# Designing a nanobody against ribosomal protein L24

This site on 50S ribosomal protein L24 from Sulfolobales mixes charged and hydrophobic side chains across strands and loops. A binder has to cover the greasy parts while compensating any polar groups it strips of water.

Target sequence: MDKVKVVARLSNDLIKEYNIKRITVRKDDTVRVIRGDNFGFEGKVTQVYHDTGRIAIEGLTRKKSDGTPIYIRVHASKVEITKLNTNDPRRREIINRISSSKKGGSKER

Starting nanobody: QVKLEESGGGSVQTGGSLRLTCAASGRTSSIYAVGWFRQAPGKEREFVSGIFWDKGITGYADSVKGRFTISRDNAKNTVDLQMNSLKPEDTAIYYCAALVRKYKSGRPEDWDYWGQGTQVTVSS

In silico complex, binder last:
Amino acid sequence: MDKVKVVARLSNDLIKEYNIKRITVRKDDTVRVIRGDNFGFEGKVTQVYHDTGRIAIEGLTRKKSDGTPIYIRVHASKVEITKLNTNDPRRREIINRISSSKKGGSKER
Amino acid sequence: QVKLEESGGGSVQTGGSLRLTCAASGRTSSIYAVGWFRQAPGKEREFVSGIFWDKGITGYADSVKGRFTISRDNAKNTVDLQMNSLKPEDTAIYYCAALVRKYKSGRPEDWDYWGQGTQVTVSS
């Protein structure tokens, strides 16, 4: 069973800023739900589930029958990234490489 | 305040089409998103489709994806819901709603302004 890359689109503002349409979602990215029952919710990513392609978003929970809160896991295809977490230098390097890559129609640094 | 008025409801046969319109007036510059919700007899109000005001990004409930299309006309301050391939399960009162604060969830209780609703009836 292959791992699932958890990829989401960027907001139009971020696309203009970075010249990147989609990127792998990281913890502490800010996302907005653009499809499904939770449309309109925006918050920070608290966890990324690589086996299912889903994410948990801070504050987006439901209650189990016993009242315990549990995160609603939202598929990355249902969100857009509105703010990138750039605290990690490796992520900044990846972002820079992708945003400058135009040759051959394939992604390069 | 924001005021919302729905129109375009009615009766059609299974497989038919209807186009709903939500007209927004008042302080429309404060709108973050407009959504369509529906409530069938004996059921809770549920999200159908939404559109973000600034970027025009659209969203759909899984039950209507591929059949319904939401669109916006900036000149008229209207949001339309084109409903194709209608099924009896789509029978409901359809409500337009506006969200002016982006921290709210997509639950009906979190939306700030509501229209009066328009009946859609799909016969078999």

All structures and binding outcomes here are computed predictions, not measurements. Numbering runs sequentially along each chain, without an antibody scheme. Each design mutates the template, meaning the best nanobody so far, and residues belong to the binder unless marked as the target's.

## Design 1: G106→L

On this prediction, G106→L would make binding weaker than in the starting nanobody. Leucine adds bulk at a flexible CDR3 position, but neither version has a reliable placement on the target, so contacts cannot explain the result. The start remains the template.

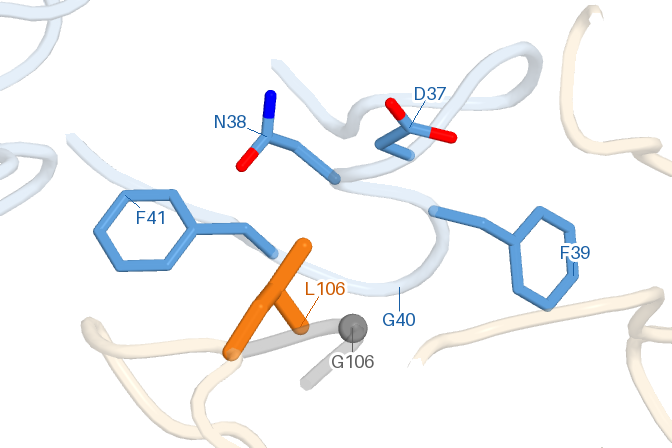
G106→L is shown with the old residue in gray, the new one in orange and target residues D37 to F41 in blue. Only one of the repeated predictions is pictured each time, with dashes for its possible hydrogen bonds; the text goes by what most predictions agree on, which may be fewer bonds.

## Design 2: F52→Y + K55→Y

Benchmarked against the template, F52→Y + K55→Y ranks far higher for predicted binding. A well-defined complex now appears. In CDR2, Y52 lies against target R32, V33, I34, F39 and G40, and hydrogen-bonds to the backbone of target V33 and G40. Y55 rests on target N12 and D13, hydrogen-bonding to the latter.

Tyrosine offers a ring for packing and a hydroxyl for polar partners, which plausibly suits this mixed surface. The gain belongs to the pair, and both mutations enter the template.

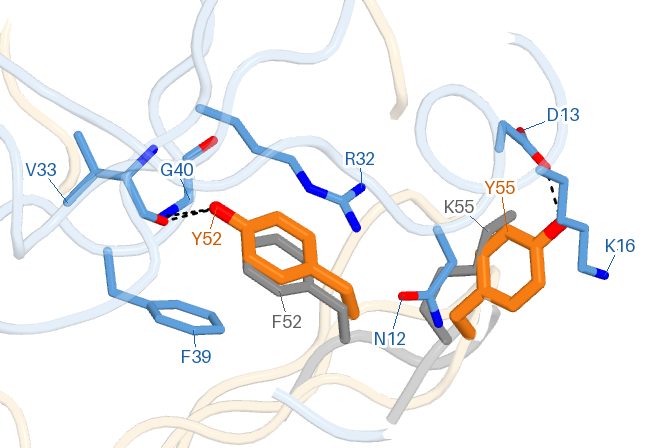
F52→Y + K55→Y is shown with target N12, D13, R32, V33, F39 and G40.

## Design 3: G50→N + D54→N

If G50→N + D54→N is made, binding is likely to be far poorer. In the template's CDR2, G50 grazes target F39 and D54 forms a salt bridge with target R32, whereas the variant has no dependable pose. Losing the negative charge or crowding position 50 could each be responsible. Neither mutation is kept.

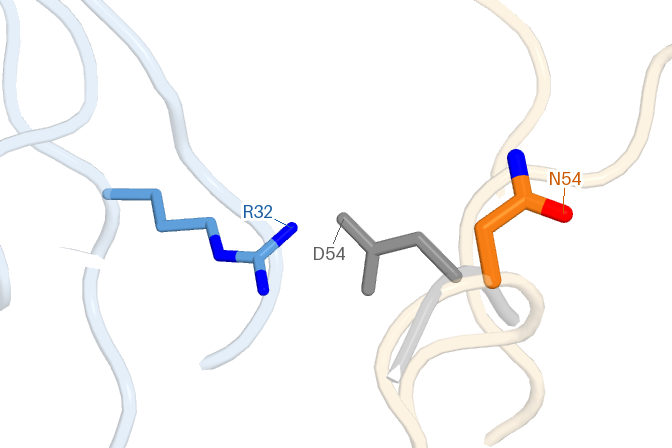
D54→N is shown beside target R32, with the variant laid onto the template's pose.

## Design 4: I51→L

The I51→L variant and the template are predicted to bind about equally. Either side chain at this CDR2 position only brushes target F39, so exchanging the isomers probably changes little at the interface. I51 stays.

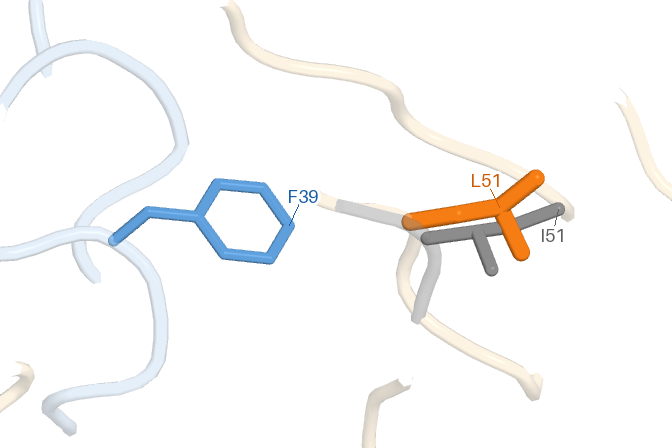
I51→L is shown with target F39.

## Design 5: Y55→K + Y103→V

With Y55→K + Y103→V, predicted affinity sinks far below the template's. The variant cannot be placed reliably. It gives up Y55's packing and hydrogen bond at target N12 and D13, and replaces a CDR3 tyrosine that skims target E42 and G43. Position 55 has more to lose, but its effect is not isolated. The template stands.

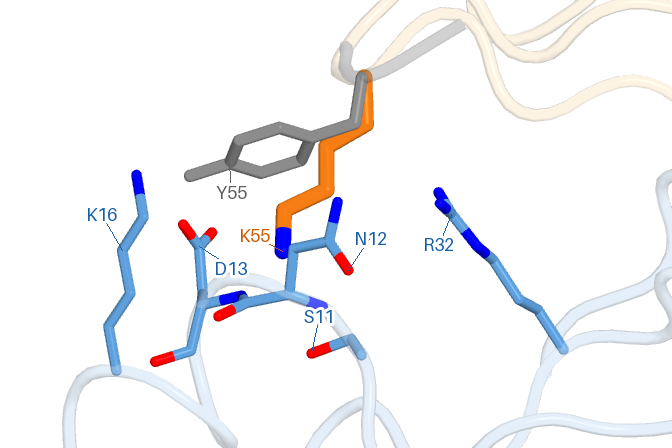
Y55→K is overlaid on the template's pose near target N12, D13 and K16.

## Design 6: Y32→H + Y55→F

On this prediction, Y32→H + Y55→F would weaken binding. In CDR1, Y32 hydrogen-bonds to target R32 and E42, which the shorter histidine hardly reaches. F55 still rests on target N12 but, lacking a hydroxyl, loses the bond to target D13. Either polar loss could contribute, and both tyrosines stay.

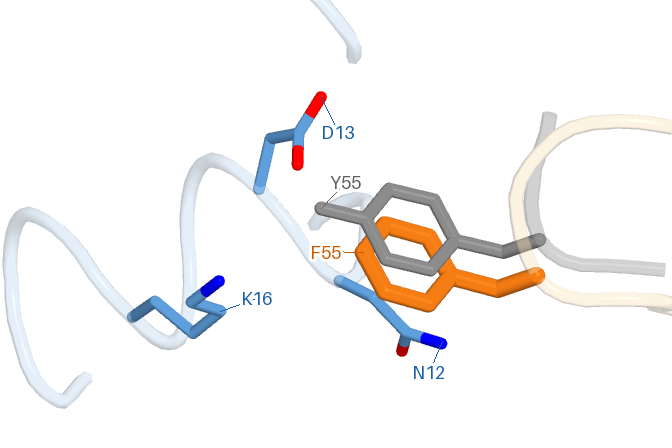
Y55→F is shown with target N12, D13 and K16.

## Design 7: Y52→R

Against the template, Y52→R ranks far lower for predicted binding. Tyrosine's broad packing and backbone hydrogen bonds give way to a complex with no settled geometry. A flexible arginine probably replaces the ring poorly, and it would bring positive charge close to target R32. Y52 is retained.

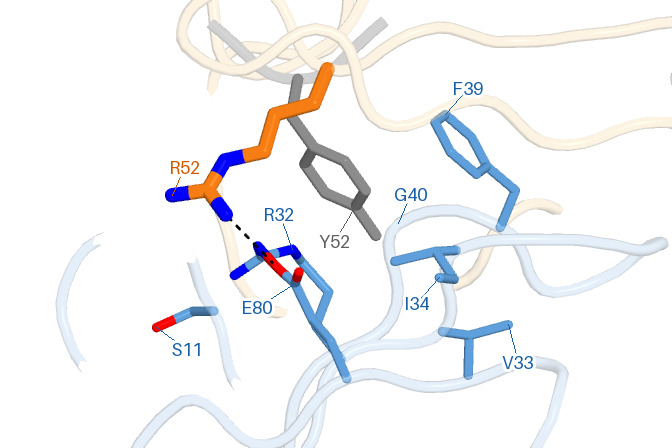
Y52→R is shown among target R32, V33, I34, F39 and G40.

## Design 8: Y52→H + L99→A

If Y52→H + L99→A is made, binding is expected to be much poorer. No credible pose remains. Histidine offers a smaller ring and less reach toward the target backbone, while alanine removes most of the CDR3 side chain that covers target G40. Both may thin the same patch of packing, and neither is adopted.

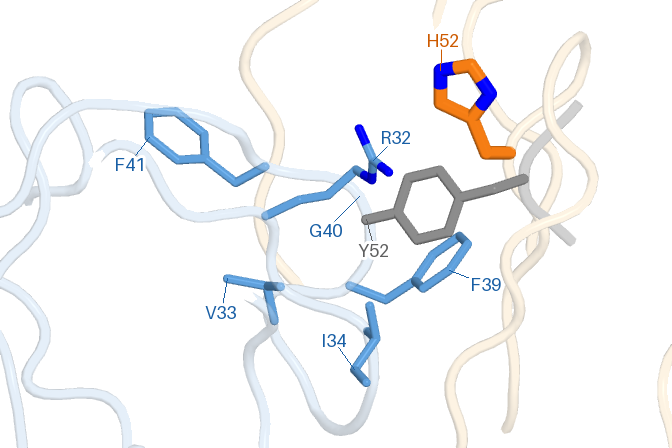
Y52→H is shown with target R32, V33, I34, F39 and G40.

## Design 9: I51→P + P108→A

The I51→P + P108→A variant is predicted to bind far more weakly than the template. Its placement is uncertain, and the old contacts explain little: I51 only grazes target F39, and P108 in CDR3 has no consistent partner. Adding one proline and removing another may reshape the loops. The template is unchanged.

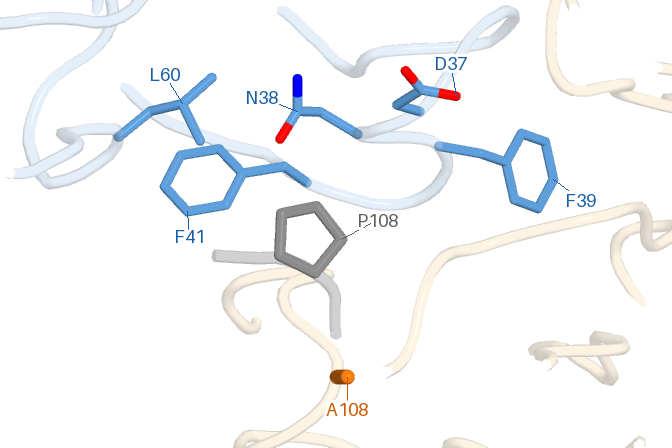
P108→A is shown with target D37, N38, F39 and F41.

## Design 10: Y103→N + G106→L

With Y103→N + G106→L, modelled affinity falls below the template's. N103 keeps a faint contact with target E42 but loses the one with target G43, and L106 skims target F41 just as glycine does. Such small differences do not account for the decline. Both CDR3 mutations are dropped.

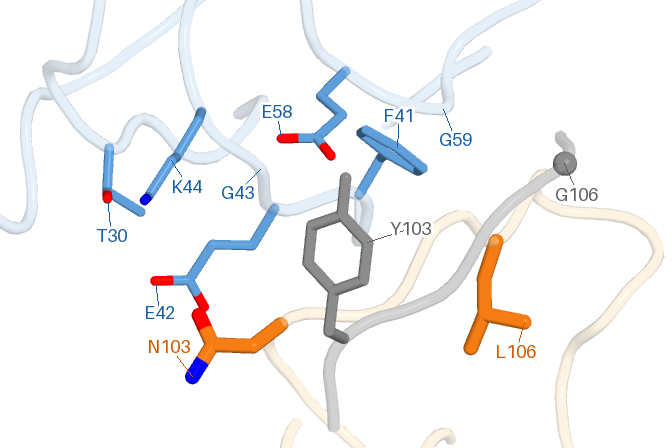
Y103→N + G106→L is shown with target F41, E42 and G43.

## Design 11: Y55→M + G59→S

On this prediction, Y55→M + G59→S would make binding much weaker. The variant finds no stable placement. Methionine lacks the ring and hydroxyl that Y55 presents to target N12 and D13, and serine enlarges a CDR2 glycine lying lightly against target I34 and F39. This design cannot separate the effects, and neither mutation is kept.

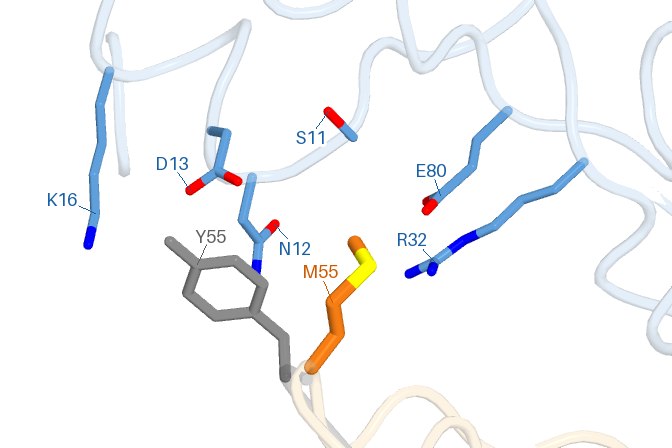
Y55→M is overlaid on the template's pose near target N12, D13 and R32.

## Design 12: G106→R

Compared with the template, G106→R ranks far lower for computed binding. G106 makes only marginal contact with target F41, yet the arginine variant has no trustworthy pose. Since both designs with leucine here also lose ground, glycine's small size or backbone freedom may matter to CDR3. G106 stays.

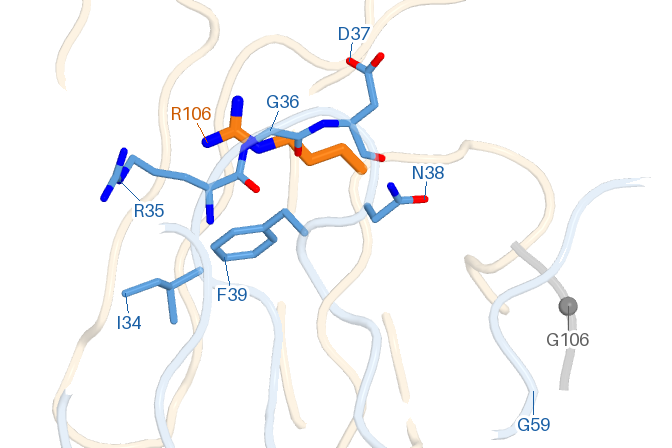
G106→R is laid onto the template's pose beside target residues I34 to F39.

## Design 13: G59→Y + P108→L

If G59→Y + P108→L is made, binding is likely to be far poorer. The complex becomes ill-defined. Tyrosine may not fit where G59 approaches target I34 and F39, while replacing P108 could loosen CDR3, even though that proline has no regular contact in the template. Neither mutation goes forward.

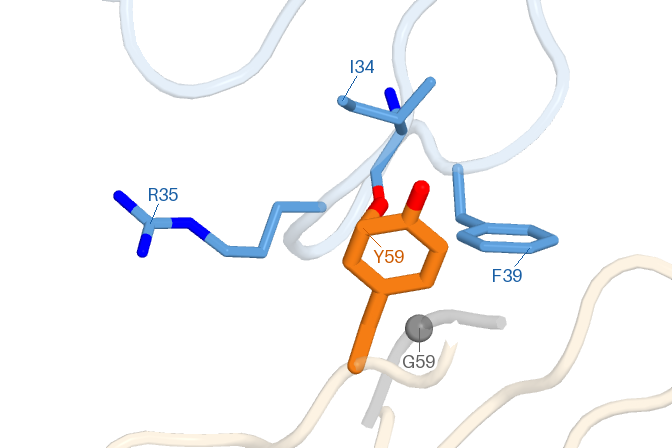
G59→Y is shown with target I34, R35 and F39.

## Design 14: Y52→F + R101→K

The Y52→F + R101→K variant is modelled to bind more weakly than the template. F52 still lies against target R32, I34, F39 and G40, but the hydrogen bonds to the target backbone disappear, along with the packing on target V33. Neither residue at CDR3 position 101 holds a lasting contact. The missing hydroxyl is therefore the likelier cause, though it is not tested alone. The template stands.

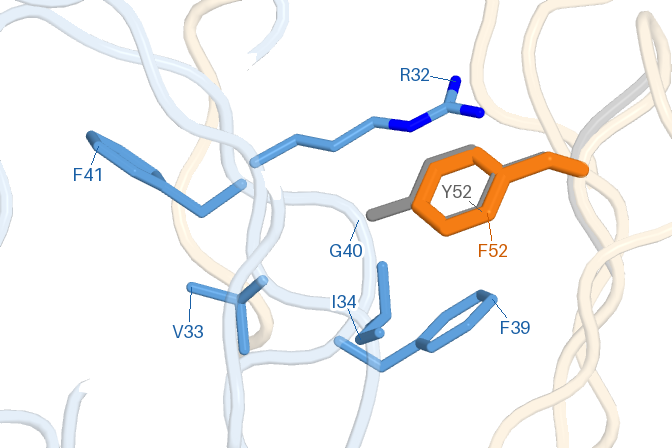
Y52→F is shown with target R32, V33, I34, F39 and G40.

## Design 15: L99→F + R101→G

With L99→F + R101→G, predicted affinity drops far below the template's. L99 sits against target G40, whereas the variant has no reliable pose. Phenylalanine may be too bulky for that close approach, or glycine at 101 may leave CDR3 too mobile. Both mutations are discarded.

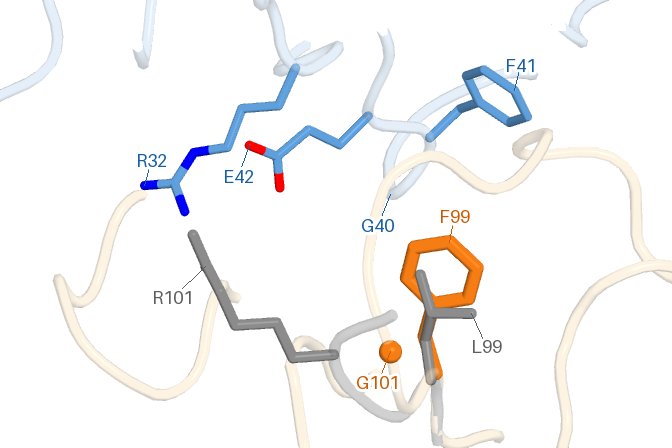
L99→F + R101→G is overlaid on the template's pose with target R32, G40, F41 and E42.

## Design 16: G59→S

On this prediction, G59→S alone would make binding far weaker. G59's light contact with target I34 and F39 gives way to an unresolved pose. This mutation could thus account for design 11 without Y55→M, whose own effect remains unknown. Together with the tyrosine variant, it suggests that position 59 has little room or needs glycine's backbone freedom. G59 stays.

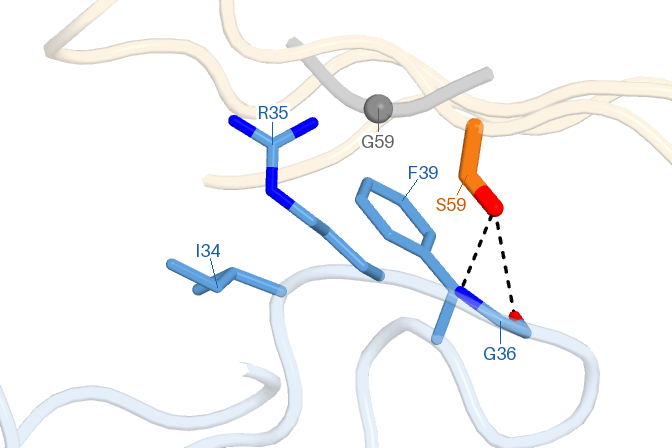
G59→S is shown with target I34, R35, G36 and F39.

## Design 17: I57→V + Y103→K

Benchmarked against the template, I57→V + Y103→K ranks higher for predicted binding. In CDR2, valine preserves isoleucine's packing against target I34. Where Y103 only skims target E42 and G43, K103 settles on target G40 and F41 and forms a backbone-to-backbone hydrogen bond with that glycine. Elsewhere, Y32 loses its bond to target R32.

The closer fit of the CDR3 main chain may outweigh that loss, although a contribution from V57 cannot be excluded. Both mutations join the template.

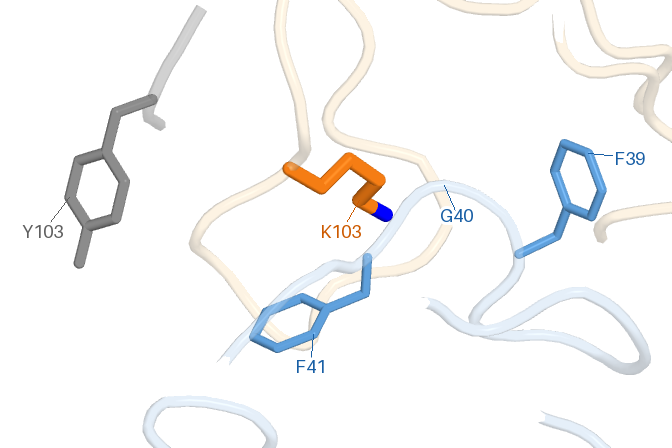
Y103→K is shown with target F39, G40 and F41, with the old binder laid onto the new pose.

## Design 18: K102→S

If K102→S is made, binding is likely to be better. Both residues at this CDR3 position lie against target E42, so the contacts do not explain the gain. Lysine shows no salt bridge to that glutamate, and serine may provide the contact without the cost of restraining a long, charged side chain. S102 is carried forward.

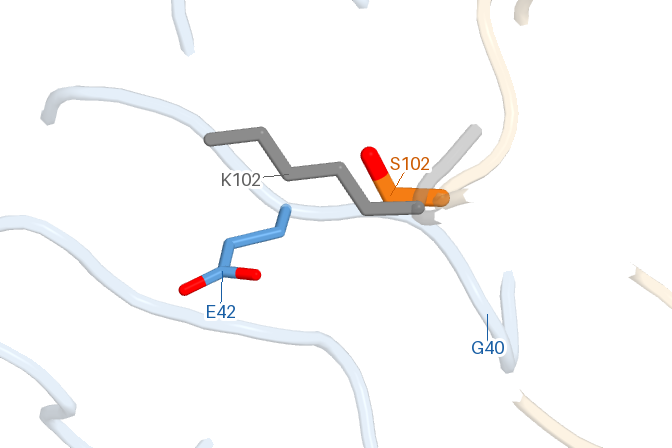
K102→S is shown with target G40 and E42.

## Design 19: Y55→W + S102→P

The Y55→W + S102→P variant is predicted to bind far more weakly than the template. Y55 rests on target N12, but W55 lies against target R32 instead, and D54's salt bridge to that arginine is lost. P102 still meets target E42. The larger ring may disrupt the charge pair, though proline could also strain CDR3. Neither mutation is kept.

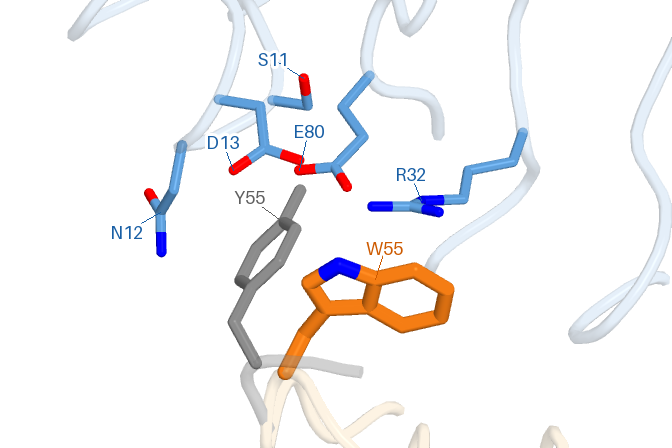
Y55→W is shown with target N12, D13 and R32.

## The resulting nanobody

The best design overall is design 18, which carries F52→Y + K55→Y + I57→V + K102→S + Y103→K. Its predicted binding is far better than the start's, and its interface is modelled with confidence.

Final sequence: QVKLEESGGGSVQTGGSLRLTCAASGRTSSIYAVGWFRQAPGKEREFVSGIYWDYGVTGYADSVKGRFTISRDNAKNTVDLQMNSLKPEDTAIYYCAALVRSKKSGRPEDWDYWGQGTQVTVSS

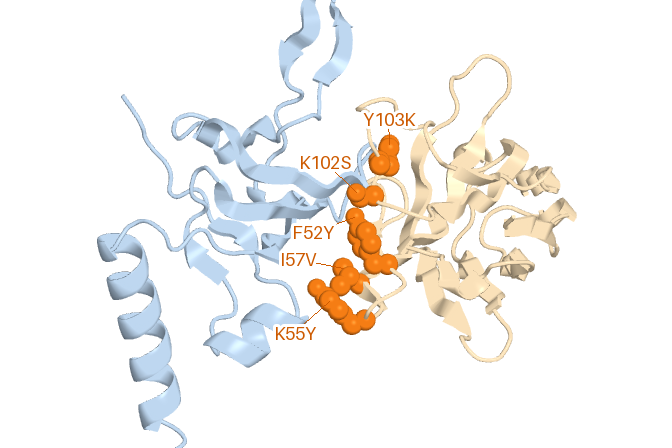
The whole final complex shows the target in pale blue and the binder in pale orange, with side chains that differ from the start as orange spheres.

## What this target wants

The predictions favor a binder that covers target I34, F39 and G40 while hydrogen-bonding to the nearby backbone. Tyrosine at 52 does both. Around it, aliphatic V57 and L99 cover target I34 and G40 respectively, and aromatic W111 and framework F47, neither of them varied, lie against target F39. P108 meets target D37 in the final complex.

At the polar edges, the favored combination is an acidic D54 paired with target R32, Y32 bonded to target E42, and Y55 against target N12. The earlier bond from Y55 to target D13 is absent from the final model, so it does not appear essential. In CDR3, a small serine is preferred to lysine at 102, and K103, gained together with V57, pairs its backbone with target G40.

The predictions argue most directly against arginine at 52 and against replacing glycine at 59 or 106, where single mutations are costly despite sparse contacts. Paired mutations give less certain warnings against removing the tyrosine hydroxyls at 32, 52 and 55, neutralizing D54, enlarging Y55, resizing L99, and adding or removing loop prolines.